Mutating an antibody Fv against a DUF2914 protein

The target was a DUF2914 domain-containing protein from Gammaproteobacteria.

Target sequence: MKISLSRFILFTTMAWCLVNTPAHAQDGIWDRDHIARGILTSGIEDREPVDDLGTETVHPGNAEWRVYFFTQVLQQNDMEIAHLWFHGGELVAEVALPIGSENWRTYSSKVIRPQDSGDWRVLVVNSEQEMLLEYNFYVAGSE

Starting Fv, numbered sequentially along each chain: VH: EVQLVQSGAEVKKPGASVKVSCKASGYNINLFGLYWVRQAPGQGLEWIGEIFPAFNSINFNEKFKSRATLTVDTSTSTAYLELSSLRSEDTAVYYCARSAIPAYWGQGTLVTVSS VL: DIQMTQSPSSLSASVGDRVTITCKASQNIHGNLAWFQQKPGKAPKGLIRSNSYLSSGVPSRFSGSGSGTDFTLTISSLQPEDFATYYCQQQEEKPYTFGQGTKVEIK

Folding the sequences together gives this model.
């Protein structure tokens, strides 16, 4: 089932008024027909994620820590996608990613500083304004 | 088809304000970031700031933050850049552009600041 | 802010020449680079996004390459319609800064 970005925004607004659920569970929309994998990782090697940080991770305490969001995209070769990065509900990056085939691996990355702990989100949308993936994750601050 | 149509040229005196409009058609203005860029005569491009209406997200280049305001009227599908305390250095063509996939640009609005 | 430095600031070339323009970022931008073409009196036009991906309708004589901090736009065989000013823009972090531009003029 495809969900447009406009419907997603409407649902998010209504949910904000009704229930405050933990942001740490993978409870976002995931179009499994078009996104085979969505992985938060500490690095990319040979076009594959090196690990899976999951939906909860701890900032290592370094001044700068670069994390990657990897997506394996299916059957979107006539379109483009974007990764929209949010921290604390605020949009902090928009990364346009070309799709070169019917089974395409691509990724974006973002520096997370120690003061950027808290709730993060990556939205994956395509050029027809369809939402393919909502990935919520939490970065715990270092002690 | 996506179009961004901007308001016409403006002539202002130093110290005044200007408000440039950018009317979007062919897409939902709420669902994309829209940013502003300016170009002084004979000069390069300078990024001013961006608004993403659906997420209430506004980001500025620090150079403009104290004097610039970005708004969107979703009922008219129109974005606005307001720049206050104008100086002669603000003479430029101001462009709006839709960010992300794919990008589209308005035709530009010349703002001239002269005494 | 990430600073972008283009070189050269201008160049003269003939139809059929191979033209290269370079763009250097003050820090690693991880391939988050776009190239734009601007003709006098017109808005910029997107040529390349994500370093090497041509925008729709852009001729294949345009190509982008590079990584890390160093990027290159190449026009393999310059055509009359390619005389313009070219800008790079980093899209790694806001503000999305531009290079100062490279003017390509007819020799």

All structures and binding outcomes here were predicted by computation, and none was measured in an assay.

Trial 1. Light H30D was predicted to be very helpful. The CDR-L1 histidine had hydrogen-bonded to target Arg66; aspartate still lay against that arginine but bonded to target Ser109. The light Asn28 backbone gained a hydrogen bond to target Arg66, and light Lys94 a salt bridge to target Glu94. A negative charge probably suited the neighbouring arginine. This became the working design.

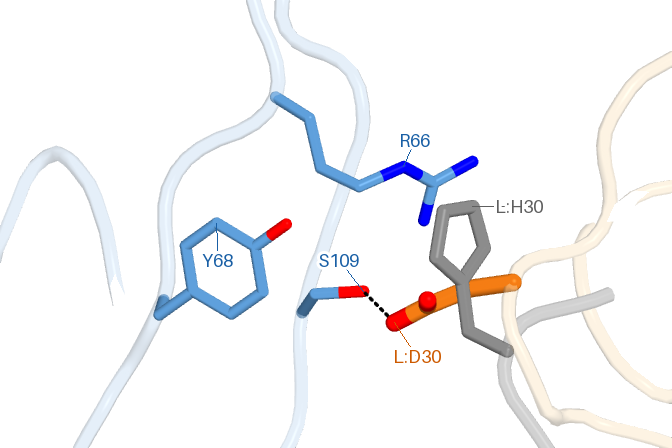
Light H30D beside target Arg66, Tyr68 and Ser109, with the old side chain gray, the new one orange and target residues blue. Each close-up shows one of several predicted models, with close polar atoms joined by dashes; the text follows the consensus of the predictions, so the two can differ.

Trial 2. Heavy F32W + heavy S57P + light Y53F was inferior to the working design by the score. In CDR-H1, tryptophan left target Gln129 for Ala82, Val125 and Asn126. The proline settled against target Leu91, and light position 53 stayed on target Pro98. Heavy Ser99 lost its hydrogen bond to target Glu94, a possible cost that could not be traced to one mutation.

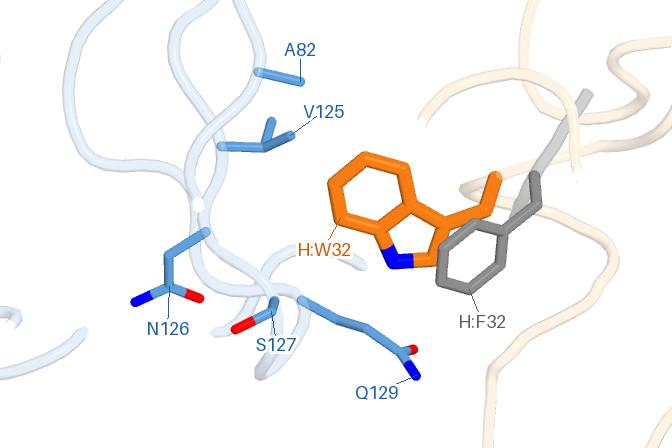
Heavy F32W with target Ala82, Val125, Asn126 and Gln129.

Trial 3. Heavy S57L + light Y96F was predicted to be harmful. The CDR-H2 leucine packed against target Phe86 and Leu91, where serine had only grazed the latter, while light position 96 remained marginal. Light Lys94 traded its salt bridge for a hydrogen bond to the target Leu91 backbone, and light Arg49 left target Pro98. These losses may have outweighed the added packing.

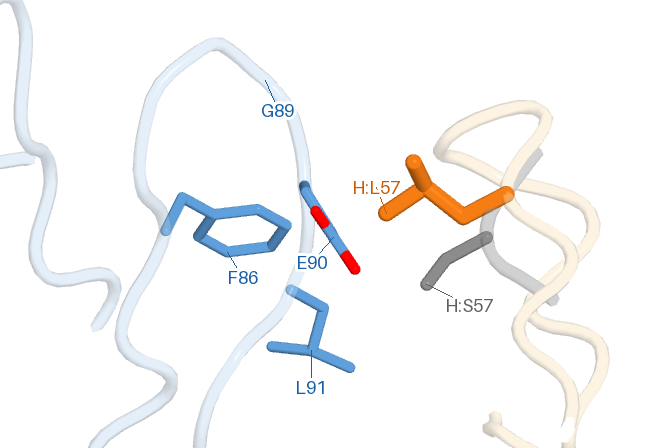
Heavy S57L near target Phe86 and Leu91.

Trial 4. Heavy F55K was far inferior by the score. This CDR-H2 phenylalanine had rested on target Leu84, Phe86 and Leu123; with lysine, the antibody could not be placed reliably. The likely reason was that a hydrophobic patch lost its aromatic partner and faced a charge that is costly to bury.

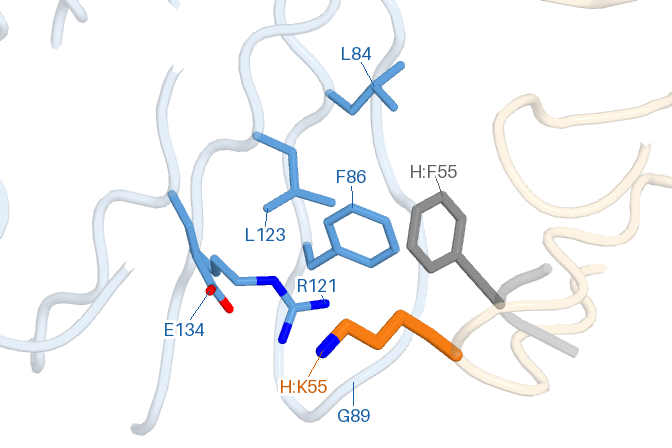
Heavy F55K with target Leu84, Phe86 and Leu123.

Trial 5. Heavy F32E + light D30Q + light N32W was predicted to be very harmful. No dependable binding arrangement emerged, so new contacts could not be read. Removing the charge beside target Arg66, crowding target Val95 and Ser109 with tryptophan, or replacing the ring on target Gln129 with an acid could each have contributed.

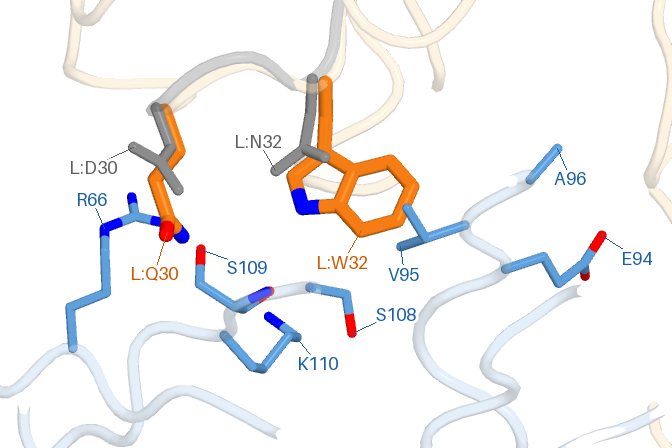
Light N32W + light D30Q, laid onto the earlier design's pose, near target Arg66, Val95 and Ser109.

Trial 6. Heavy A100P + light K94F was superior by the score. In CDR-H3, an alanine that scarcely met the target became a proline resting on target Glu94. In CDR-L3, phenylalanine gave up lysine's salt bridge to that glutamate and covered target Leu91 and Val92, while light Tyr96 gained a hydrogen bond to the glutamate. The pair plausibly worked by adding nonpolar contact while leaving the acid a polar partner. Both mutations entered the working design.

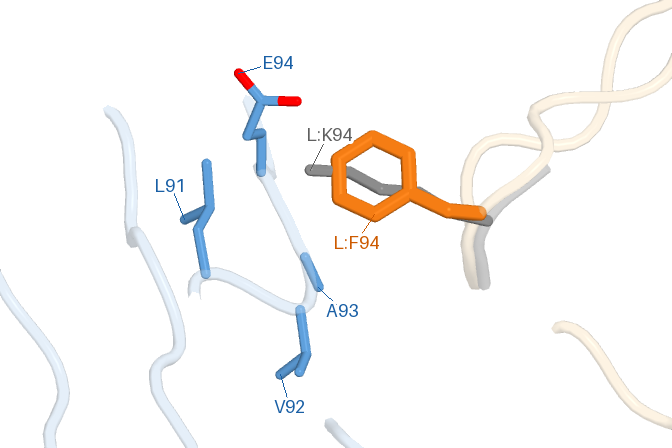
Light K94F beside target Leu91, Val92 and Glu94.

Trial 7. Heavy F32Y + heavy F52Y was predicted to be harmless but no improvement, and was not kept. Heavy Tyr32 added hydrogen bonds to target Gln129 and the Ser127 backbone, while heavy Tyr52 sat on target Leu84 and Leu91 as phenylalanine had. Heavy Ile101 lost touch with target Ala96. The new bonds may only have replaced bonds to water.

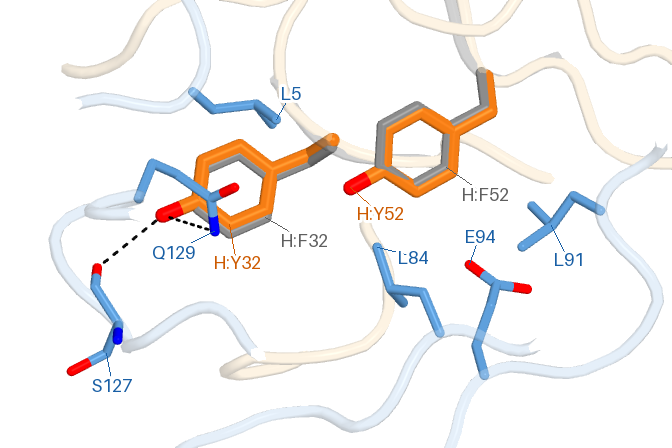
Heavy F52Y + heavy F32Y with target Leu84, Leu91, Ser127 and Gln129.

Trial 8. With heavy L31T + heavy I101T + light Y53V, the score was about level and the working design stood. Heavy position 31 kept its packing on target Gln129 but lost a backbone hydrogen bond, and light Val53 still met target Pro98. Heavy Ile101 had covered target Glu80, Ile81, Ala82, Ala96 and Ser127, a surface threonine hardly reached. New contacts from heavy Pro100 and light Arg49 to target Ala96 perhaps compensated.

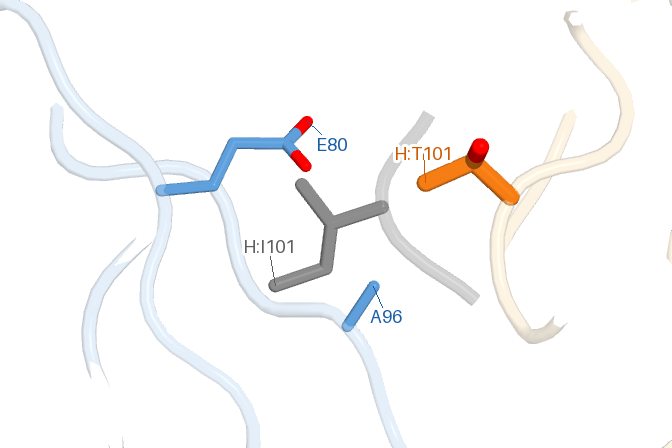
Heavy I101T near target Glu80 and Ala96, with the old binder laid onto the new pose.

Trial 9. Heavy E50D + heavy S57L + light D30Y came out far inferior by the score, with no trustworthy placement on the target. Heavy Glu50 had sat near the like charge of target Glu94, heavy Ser57 on target Leu91, and light Asp30 against target Arg66 and Ser109. Losing that aspartate was a suspect, as in trial 5, but heavy S57L had also been part of an earlier setback.

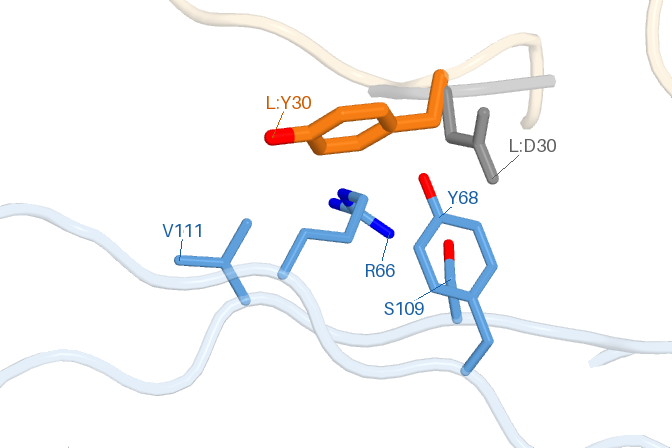
Light D30Y with target Arg66, Tyr68, Ser109 and Val111.

Trial 10. Heavy F32Y alone was predicted to be neutral and was not adopted. The ring stayed against target Gln129 and now hydrogen-bonded to it, and heavy Phe55 reached target Ile9. As in trial 7, an extra hydrogen bond did not translate into better predicted binding.

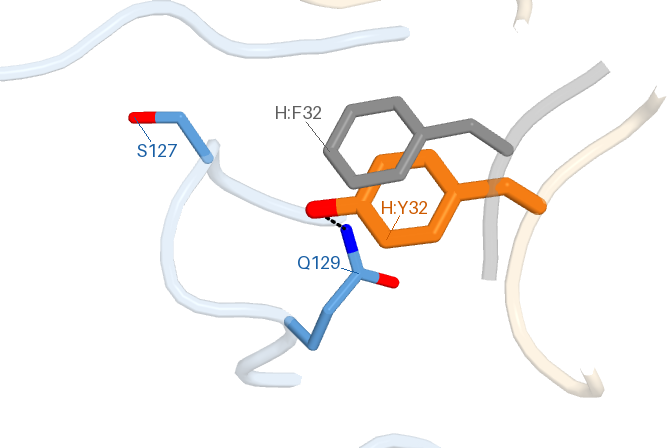
Heavy F32Y beside target Ser127 and Gln129.

Trial 11. Heavy L31K made little difference to the score, so leucine stayed. Lysine preserved the packing on target Gln129 without the backbone hydrogen bond. Its charge could presumably remain in water here, which would explain the contrast with lysine at heavy position 55.

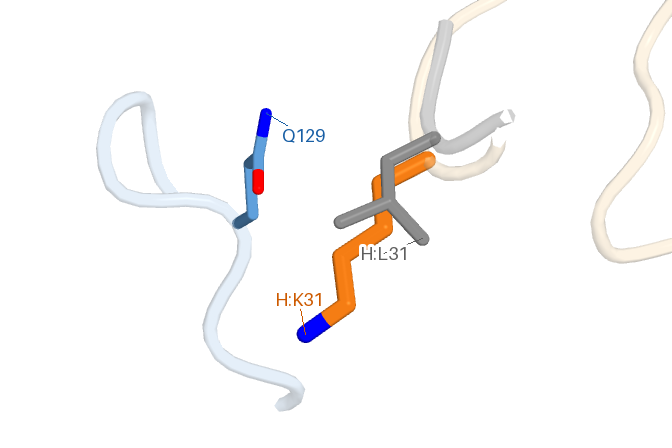
Heavy L31K beside target Gln129.

Trial 12. Heavy F32Y + heavy P102G + light N32H was predicted to be helpful, and all three were carried forward. Light His32 packed against target Val95 and Ser109, which asparagine had only brushed. Heavy Gly102 grazed target Glu80, where proline had made no lasting contact, and heavy Tyr32 bonded to target Gln129 and the Ser127 backbone. Since the tyrosine alone had been neutral, the gain probably involved histidine's fuller fit, a more flexible CDR-H3, or the combination.

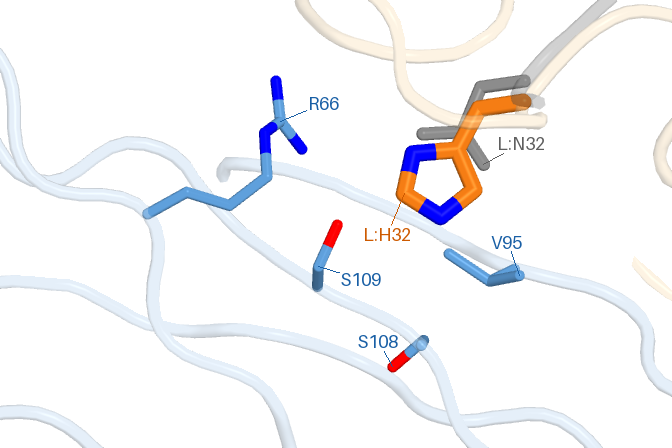
Light N32H with target Arg66, Val95, Ser108 and Ser109.

Trial 13. Light S50Y + light Y96S was neither superior nor inferior by the score, and was set aside. In CDR-L2, tyrosine exchanged serine's hydrogen bond to the target Ala96 backbone for one to the target Tyr107 backbone, and lay on target Val95 and Leu97. Light Ser96 lost the hydrogen bonds to target Glu94, against which heavy Phe52 and light Phe94 now packed. Gains and losses may have cancelled.

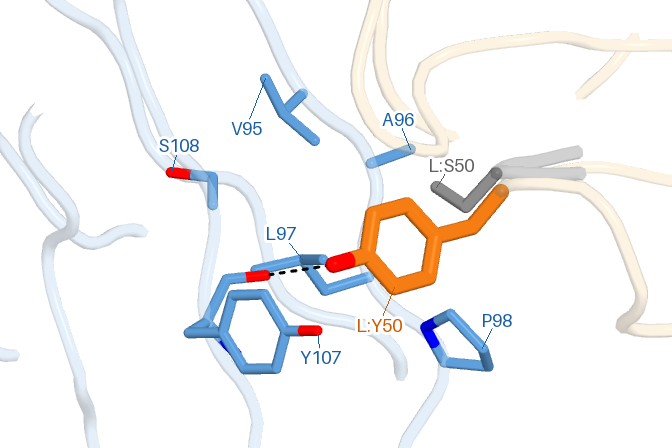
Light S50Y among target Val95, Ala96, Leu97 and Tyr107.

Trial 14. Heavy L31F + heavy G102Q + light Y96V was predicted to be harmless, without displacing the working design. Phenylalanine added target Ile9 to leucine's contacts with target Leu5, Ser6 and Gln129, although heavy Phe55 left that isoleucine. The glutamine only skimmed the surface. Valine gave up the bonds to target Glu94, again suggesting that light Tyr96 was replaceable alongside other changes.

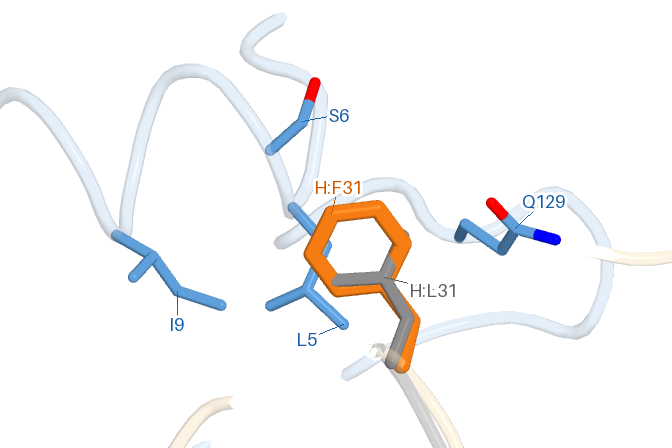
Heavy L31F with target Leu5, Ser6, Ile9 and Gln129.

Trial 15. Light S50M left the score about where it was and was not retained. Methionine dropped the hydrogen bond to the target Ala96 backbone and lay across target Val95 and Leu97, apparently an even trade of polar for hydrophobic contact.

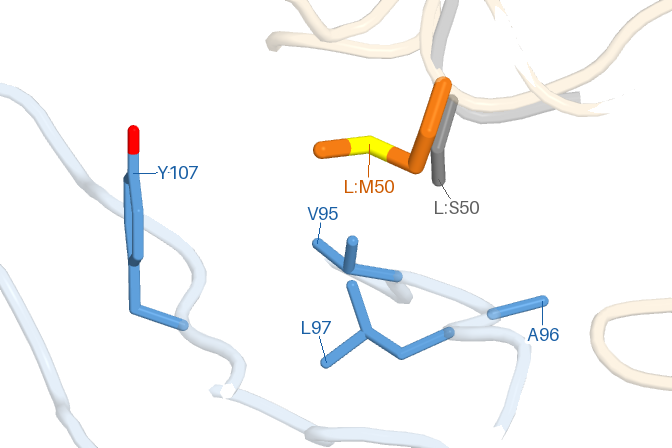
Light S50M beside target Val95, Ala96 and Leu97.

The best design was that of trial 12, far superior to the start by the score and with a confidently modelled interface. It carried heavy F32Y + A100P + P102G and light H30D + N32H + K94F.

Final sequence: VH: EVQLVQSGAEVKKPGASVKVSCKASGYNINLYGLYWVRQAPGQGLEWIGEIFPAFNSINFNEKFKSRATLTVDTSTSTAYLELSSLRSEDTAVYYCARSPIGAYWGQGTLVTVSS VL: DIQMTQSPSSLSASVGDRVTITCKASQNIDGHLAWFQQKPGKAPKGLIRSNSYLSSGVPSRFSGSGSGTDFTLTISSLQPEDFATYYCQQQEEFPYTFGQGTKVEIK

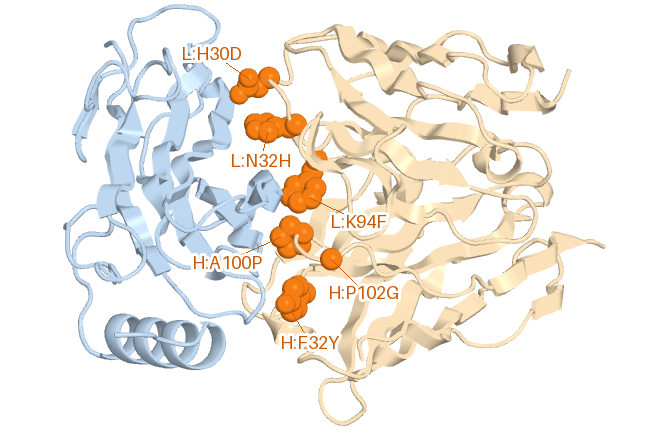
The whole final complex, with the target pale blue, the binder pale orange and side chains that differ from the start as orange spheres.

The predictions most clearly favored two features, each tested alone: aspartate at light position 30, beside target Arg66 and Ser109, and a hydrophobic ring at heavy position 55, on target Leu84, Phe86 and Leu123. In combinations, they also favored light Phe94 on target Leu91 and Val92 with heavy Pro100 on target Glu94, and light His32 on target Val95 with heavy Gly102 and Tyr32. Salt bridges joined light Arg49 to target Glu80, light Glu92 to target Arg66, and light Glu93 to target Lys110 and Arg113, though none was tested by mutation.

Heavy position 31 and light position 50 accepted varied side chains, and extra hydrogen bonds near target Gln129 brought no clear benefit by themselves. The predictions argued against lysine at heavy position 55. Less certainly, because other mutations came along, they argued against replacing light Asp30 with an uncharged residue or heavy Ser57 with leucine or proline.